# Supplementary Note: Substitutions in a Two-Helix Minibinder Against a DUF6036 Domain-Containing Protein

The target was a DUF6036 domain-containing protein from Candidatus Schekmanbacteria.

Target sequence: MFYKVVFKKFNQKRVRYVVVGGLAVNLQGVPRFTKDIDIIIDMEEKNIVKCIEALQTLHYKPRVPVNPFDFAKADIRERWVREKKMIVFSFFDAKEPFWEIDIVMQQKIPFDKIQKSVEYVKSEGIKIPVISIDNLILMKKEALRKQDVSDIESLKKLKRIRKNDKKKKK

Starting binder sequence: NPEEEPPEEEKKIEEEIDKIAEEARERYIEELEEAPEKGGSSEEYEEITAIFSAIMDILQEIYREMMRKLEKLEKKEQKEELNQ

Co-folded model of the target and the binder:
Amino acid sequence: MFYKVVFKKFNQKRVRYVVVGGLAVNLQGVPRFTKDIDIIIDMEEKNIVKCIEALQTLHYKPRVPVNPFDFAKADIRERWVREKKMIVFSFFDAKEPFWEIDIVMQQKIPFDKIQKSVEYVKSEGIKIPVISIDNLILMKKEALRKQDVSDIESLKKLKRIRKNDKKKKK
Amino acid sequence: NPEEEPPEEEKKIEEEIDKIAEEARERYIEELEEAPEKGGSSEEYEEITAIFSAIMDILQEIYREMMRKLEKLEKKEQKEELNQ
Repeated sequence: MFYKVVFKKFNQKRVRYVVVGGLAVNLQGVPRFTKDIDIIIDMEEKNIVKCIEALQTLHYKPRVPVNPFDFAKADIRERWVREKKMIVFSFFDAKEPFWEIDIVMQQKIPFDKIQKSVEYVKSEGIKIPVISIDNLILMKKEALRKQDVSDIESLKKLKRIRKNDKKKKK
Repeated sequence: NPEEEPPEEEKKIEEEIDKIAEEARERYIEELEEAPEKGGSSEEYEEITAIFSAIMDILQEIYREMMRKLEKLEKKEQKEELNQ
């Protein structure tokens, strides 16, 4: 799996992150093709620095030609959002540039709230923090693109299946 | 320039893969809707989900291998141009 190296490094460096987006839909158990890694992170300066250092160790570079450590500076981040209409801060693998990691810059649900309901998924020996189905649906309702509608439908069906399984165990 | 569009070959591969992925997702949803409704058989839902998960995993591996092959060809062409 293409994301194994990234999440292994994040866990080794104790980066505080949560997987969201299409990869989260897939890791929750819905059949979904995804090309990119979408994450949210704790926007504390030290955590952003850890995240960026981990990405540099893996040869990831920012998609835009900036010093990536400027992302750790809240005033510069806010300027990027306001002036450049930036919604994600993207990195690409310098060795395989078609792989992209997107750090979501703004979400309405606070990171600490999302973190409290995180589900850990084991994939190839790695514990991956994944956004809960409920919070994932909430995030997708805000965007409501064609893929988001399909993802919401699939996630709702998965919840129903899991609820029925729990009733059978009783 | 990181904002340039990908080479035309990469764009074609991504469009083909995206089309296949969308068709598979639409078919998956149709199969879930045709399964016995309402708490019917969670085993049928699991079977349908497992089949389409395998399809998506295969598609993921094909995409990765195609993009790697294309990248190797582009690097080979760059080296041949520099040696002239």

All structures and binding outcomes described here were computed from predicted interfaces; none has been measured.

## Helix 2 along the target's 95–99 loop and C-terminal helix

The first mutant carried R68K, and it scored level with the starting design, which was the first working design. Binder R68 lies in the later part of helix 2, where it formed a salt bridge with target E96 and packed against target F98. K68 kept both interactions and also packed along E96. Because lysine retains the positive charge, an acidic partner such as E96 would probably accept either residue. The working design stayed unchanged.

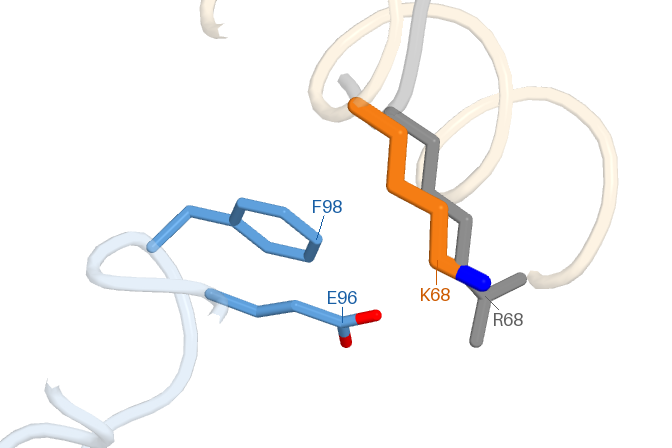
Close-up of R68K, with the old side chain in gray, the new one in orange and target residues E96 and F98 in blue. Only one of the repeated predictions is pictured each time, with dashes for its possible hydrogen bonds; the description keeps to bonds found in a majority of the models.

The next mutant carried Y45F, and the calculation separated it from the working design by no meaningful margin. Y45, near the start of helix 2, packed on target I161. F45 kept that contact and added L158. The hydroxyl had no recorded partner on the target, which may be why its removal cost nothing in the prediction. Y45 was retained.

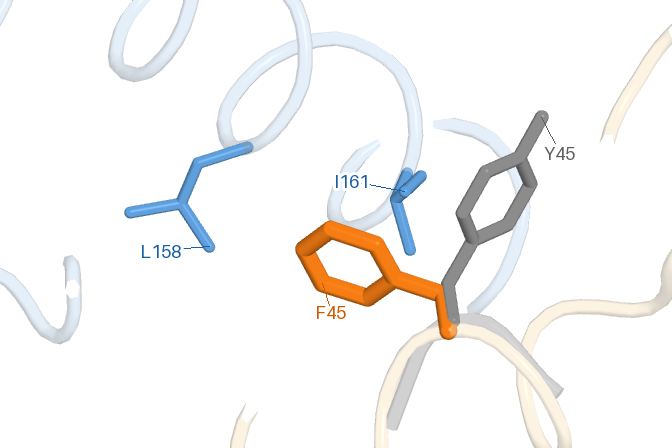
Close-up of Y45F beside target residues L158 and I161.

P2D and T49V were then introduced together, and the pair was disfavored by the calculation, scoring plainly below the working design. P2 sits in the binder's N-terminal loop and had no steady target contact as either proline or aspartate. T49, in helix 2, had packed on target P31, whereas V49 made no steady contact. The lost packing is one possible reason for the decline, but the two substitutions were not separated, so neither can be blamed. Both were dropped.

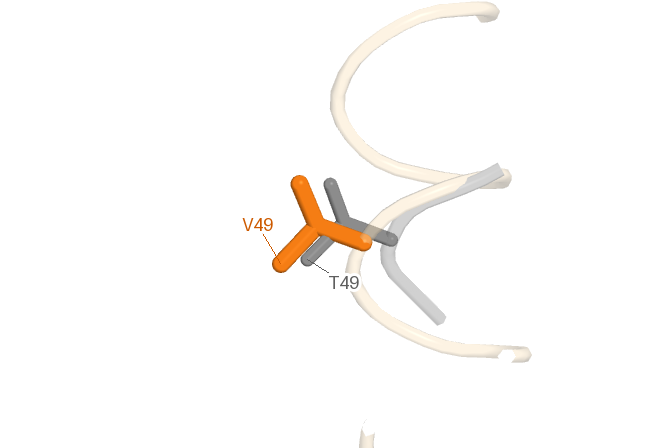
Close-up of T49V, with the old binder laid onto the new pose and no target residue close enough to be drawn.

## The helix surfaces facing target F33

A21I was tested alone, and it was predicted to destabilize the complex by a large margin. A21 is on helix 1, where its small methyl group packed on target F33. With isoleucine in its place, the model gave no reliable placement of the binder, so no new contacts can be read. The likeliest reason is size: the bulkier side chain may not fit where alanine did. A21 was kept.

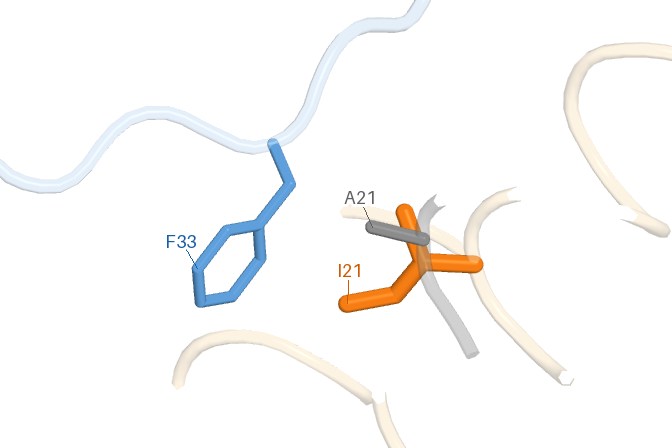
Close-up of A21I beside target residue F33.

The following mutant combined S42R and Q60Y, and it was predicted to bind far more tightly than the working design. On helix 2, S42 had hydrogen-bonded to target D165, while R42 came only loosely near D165 and K169. Further along the same helix, Q60 had packed on target F2 and F33 and hydrogen-bonded to the backbone of T34. Y60 kept these interactions, reached M1, T34 and W99 as well, and added a hydrogen bond to the backbone of R32.

Elsewhere, binder R25 and Y28 gained hydrogen bonds to the backbones of target P31 and G29, respectively, while the salt bridge between binder D18 and target K35 was lost, as were the contacts of A21 with F33 and T49 with P31. The broader contacts of Y60 offer a plausible explanation, although this mutant alone cannot divide the gain between its two substitutions. Both were carried forward in a new working design.

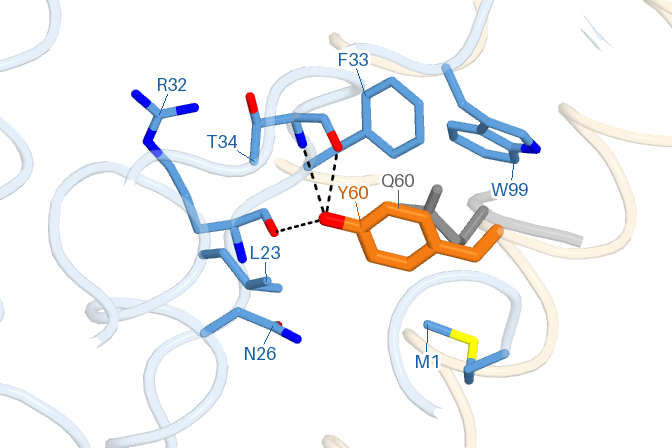
Close-up of Q60Y with target residues M1, L23, N26, R32, F33, T34 and W99.

A21G and R42H were applied together to that design, and the double mutant scored far below it. A21 now had only light contact with target P31 and F33, and G21 kept just a slight touch on F33. H42 packed on target D165 and hydrogen-bonded to it, a closer engagement than R42 had made. The D18 salt bridge with K35 returned, but R25 lost its hydrogen bond to the P31 backbone and Y28 lost its contacts with G29. Local gains at position 42 therefore did not bring a better prediction. Glycine's missing methyl group may have contributed, but the pair leaves the cause unresolved. The working design kept A21 and R42.

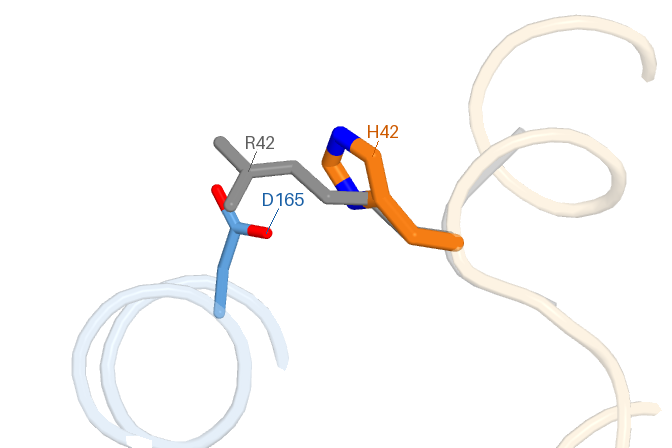
Close-up of R42H beside target residue D165, with the old binder laid onto the new pose.

Y60F removed a single hydroxyl group from the working design, and the mutant was predicted to bind much more weakly. Y60 had packed on target M1, F2, F33, T34 and W99, with hydrogen bonds to the backbones of R32 and T34. F60 packed only on P31, and the whole predicted pose shifted. Phenylalanine keeps the aromatic ring but cannot form the hydroxyl's hydrogen bonds, so their loss probably mattered. Y60 was retained.

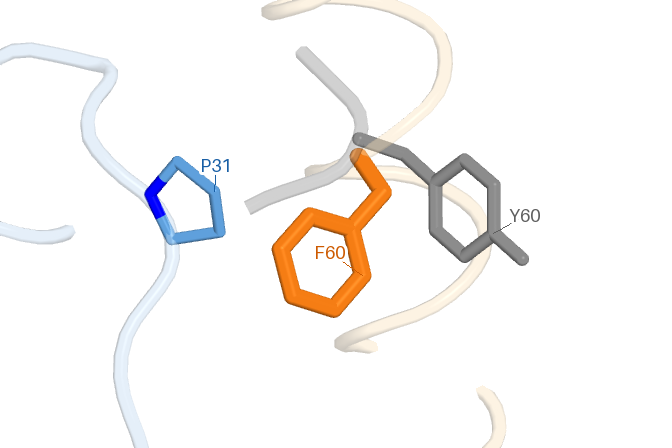
Close-up of Y60F beside target residue P31, with the old binder laid onto the new pose.

## Helix 1 facing target K157, and helix 2 at positions 60 and 67

I29F was tested by itself, and its score was about the same as that of the working design. I29, on helix 1, had touched only the edge of target K157. F29 packed on V30, S154, K157, L158 and I161, a much larger set. In the same model, however, the salt bridge between binder E14 and target K35 and the hydrogen bond from R25 to the P31 backbone disappeared. These losses may have offset the added packing. I29 stayed in place.

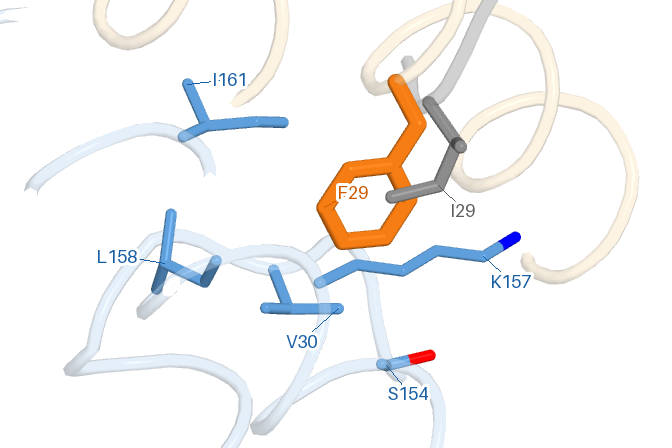
Close-up of I29F with target residues V30, S154, K157, L158 and I161.

Y60N returned to the helix 2 position facing F33, and it was strongly disfavored by the calculation. N60 still packed on target F33 and hydrogen-bonded to the T34 backbone, but the contacts with M1, F2 and W99 were gone, as was the hydrogen bond to the R32 backbone. Y28 also lost its contacts with G29. Asparagine is polar but small and has no aromatic ring, so it probably could not cover the surface that tyrosine did. Together with Y60F, this suggests that the ring and the hydroxyl both count. Y60 remained.

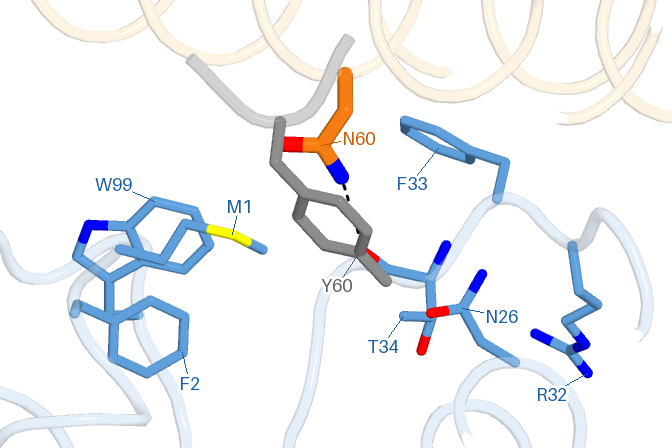
Close-up of Y60N with target residues M1, F2, N26, R32, F33, T34 and W99.

I29Y and M67F were combined in the next mutant, which fell far below the working design in the calculation. I29 had lain lightly against target K157, and M67, in the later part of helix 2, had packed on F98. No dependable pose was obtained for the pair, so their new contacts are unknown. I29F had been tolerated, which shows that an aromatic ring at position 29 is not in itself a problem. The fault could lie with the tyrosine, with M67F or with the combination. Neither substitution was kept.

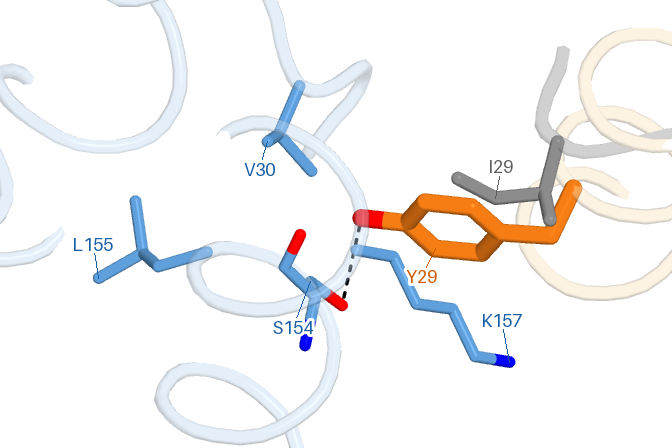
Close-up of I29Y with target residues V30, S154, L155 and K157.

## Position 21, the interhelix loop and the ends of helix 2

A21Y and G40W were introduced together, and the mutant was predicted to be greatly destabilized. A21 had lightly touched target P31 and F33, while G40, in the loop between the helices, had no steady target contact. The model again failed to settle on a trustworthy pose. Tyrosine is far larger than alanine, which would fit the result for A21I, but tryptophan at position 40 could also have contributed. Both original residues were retained.

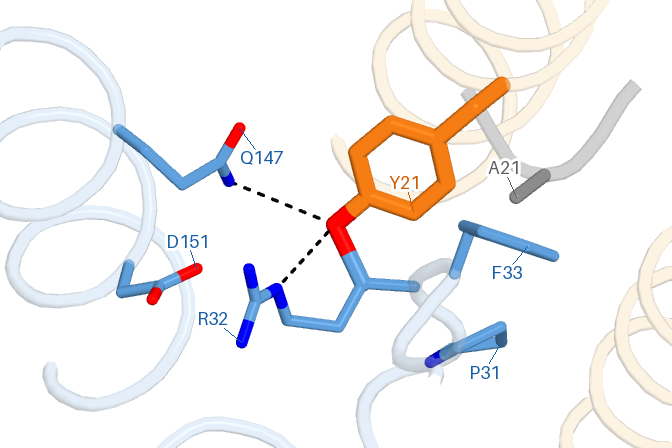
Close-up of A21Y with target residues P31, R32, F33, Q147 and D151.

R42Q and E71Q were then paired, and the calculation found essentially no change. Q42 packed on target D165 and K169, where R42 had only skimmed them. E71, late in helix 2, had packed on F98, and Q71 packed on both P97 and F98. Glutamine is uncharged, so a charge at these two positions appears not to be essential, although opposing effects could have cancelled. The working design was not altered.

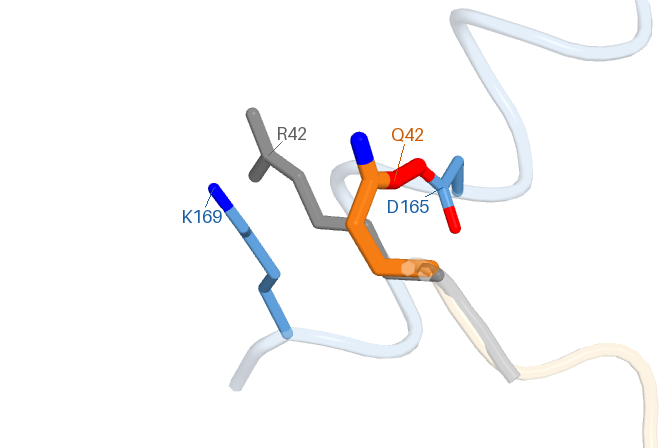
Close-up of R42Q beside target residues D165 and K169.

M56A and E71A were tested as a pair, and they were predicted to weaken binding severely. M56, in the middle of helix 2, had packed on target P31, R32 and F33, and E71 had packed on F98. No reliable pose emerged to show what replaced those contacts. Alanine shortens both side chains, so lost packing is a reasonable inference, but the share owed to each position is unknown. M56 and E71 were kept.

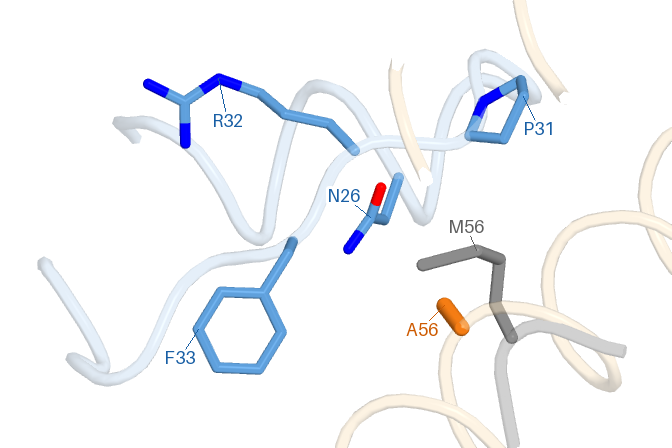
Close-up of M56A with target residues N26, P31, R32 and F33.

A21L was examined alone, and it scored far below the working design. The alanine's light contacts with target P31 and F33 gave way to a model without a dependable pose. Leucine, like isoleucine, is considerably bulkier than alanine, so crowding is again the simplest inference. A21 stayed.

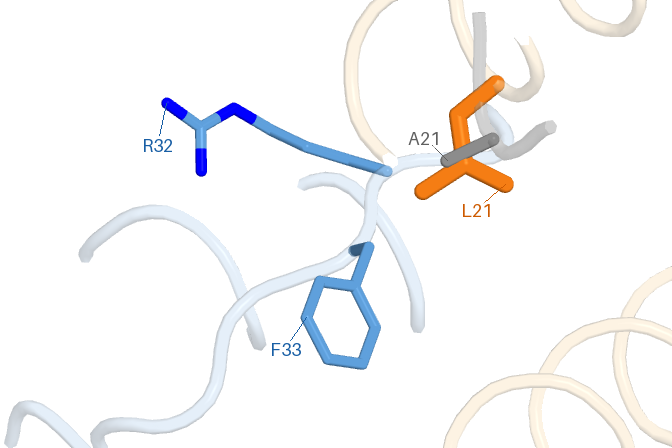
Close-up of A21L beside target residues R32 and F33.

R64D reversed the charge at a helix 2 position facing the target's 95–99 loop, and it was favored by the calculation, scoring clearly above the working design. R64 had formed a salt bridge with target E96 and packed on E96, F98 and W99. D64 instead lay near E96 with like charge, while packing on W99 and hydrogen-bonding to it. Elsewhere, binder E61 gained a hydrogen bond to the M1 backbone, E71 packed on P97 and T49 packed on G29. Charge alone would have argued against this substitution; the new hydrogen bonds may have compensated, but the contacts do not fully explain the gain. R64D was carried forward.

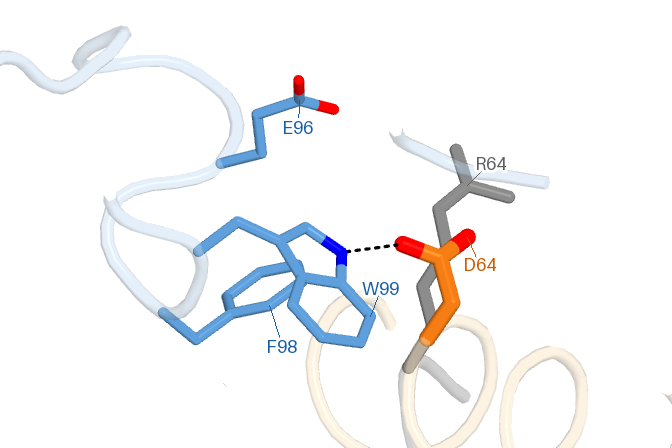
Close-up of R64D with target residues E96, F98 and W99.

## The final design and what this target favors

The overall best design combined S42R, Q60Y and R64D, and it was predicted to bind far more tightly than the starting design.

Final binder sequence: NPEEEPPEEEKKIEEEIDKIAEEARERYIEELEEAPEKGGSREEYEEITAIFSAIMDILYEIYDEMMRKLEKLEKKEQKEELNQ

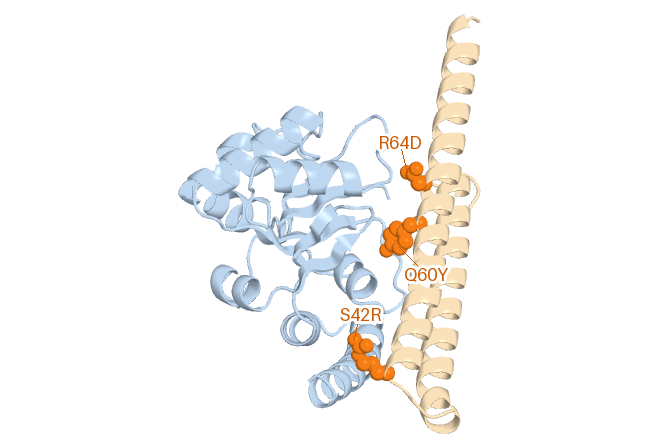
The whole final complex, with the target in pale blue, the binder in pale orange and the side chains that differ from the starting design as orange spheres.

The predictions favor a binder whose two helices enclose the target loop around P31–T34, while helix 2 also reaches the 95–99 loop. Position 60 carries the clearest lesson. It favors tyrosine, which joins an aromatic surface to a hydroxyl; phenylalanine and asparagine each supplied only part of that and scored far lower.

Position 21 favors alanine. Isoleucine and leucine each failed alone, so large side chains are best avoided there. The tyrosine and glycine results agree with a narrow size preference, but each came with a second substitution. A long, nonpolar side chain such as methionine seems advisable at position 56, with the caution that M56A was tested only alongside E71A.

Facing the 95–99 loop, position 68 favors a positive charge near E96, supplied equally well by arginine or lysine. Position 64 favors aspartate over arginine, even though E96 is nearby, so matching charges is not a sufficient guide. Position 45 needs an aromatic ring more clearly than a hydroxyl, since only tyrosine and phenylalanine were compared.

Other positions appear more permissive or remain unsettled. Position 29 accepted phenylalanine without benefit, a reminder that more contacts need not mean a better prediction. Position 42 tolerated glutamine alongside E71Q, and its separate contribution to the final design is unknown. The effects of changes at positions 49 and 67 remain tied to their partners, so keeping threonine and methionine there is the cautious choice.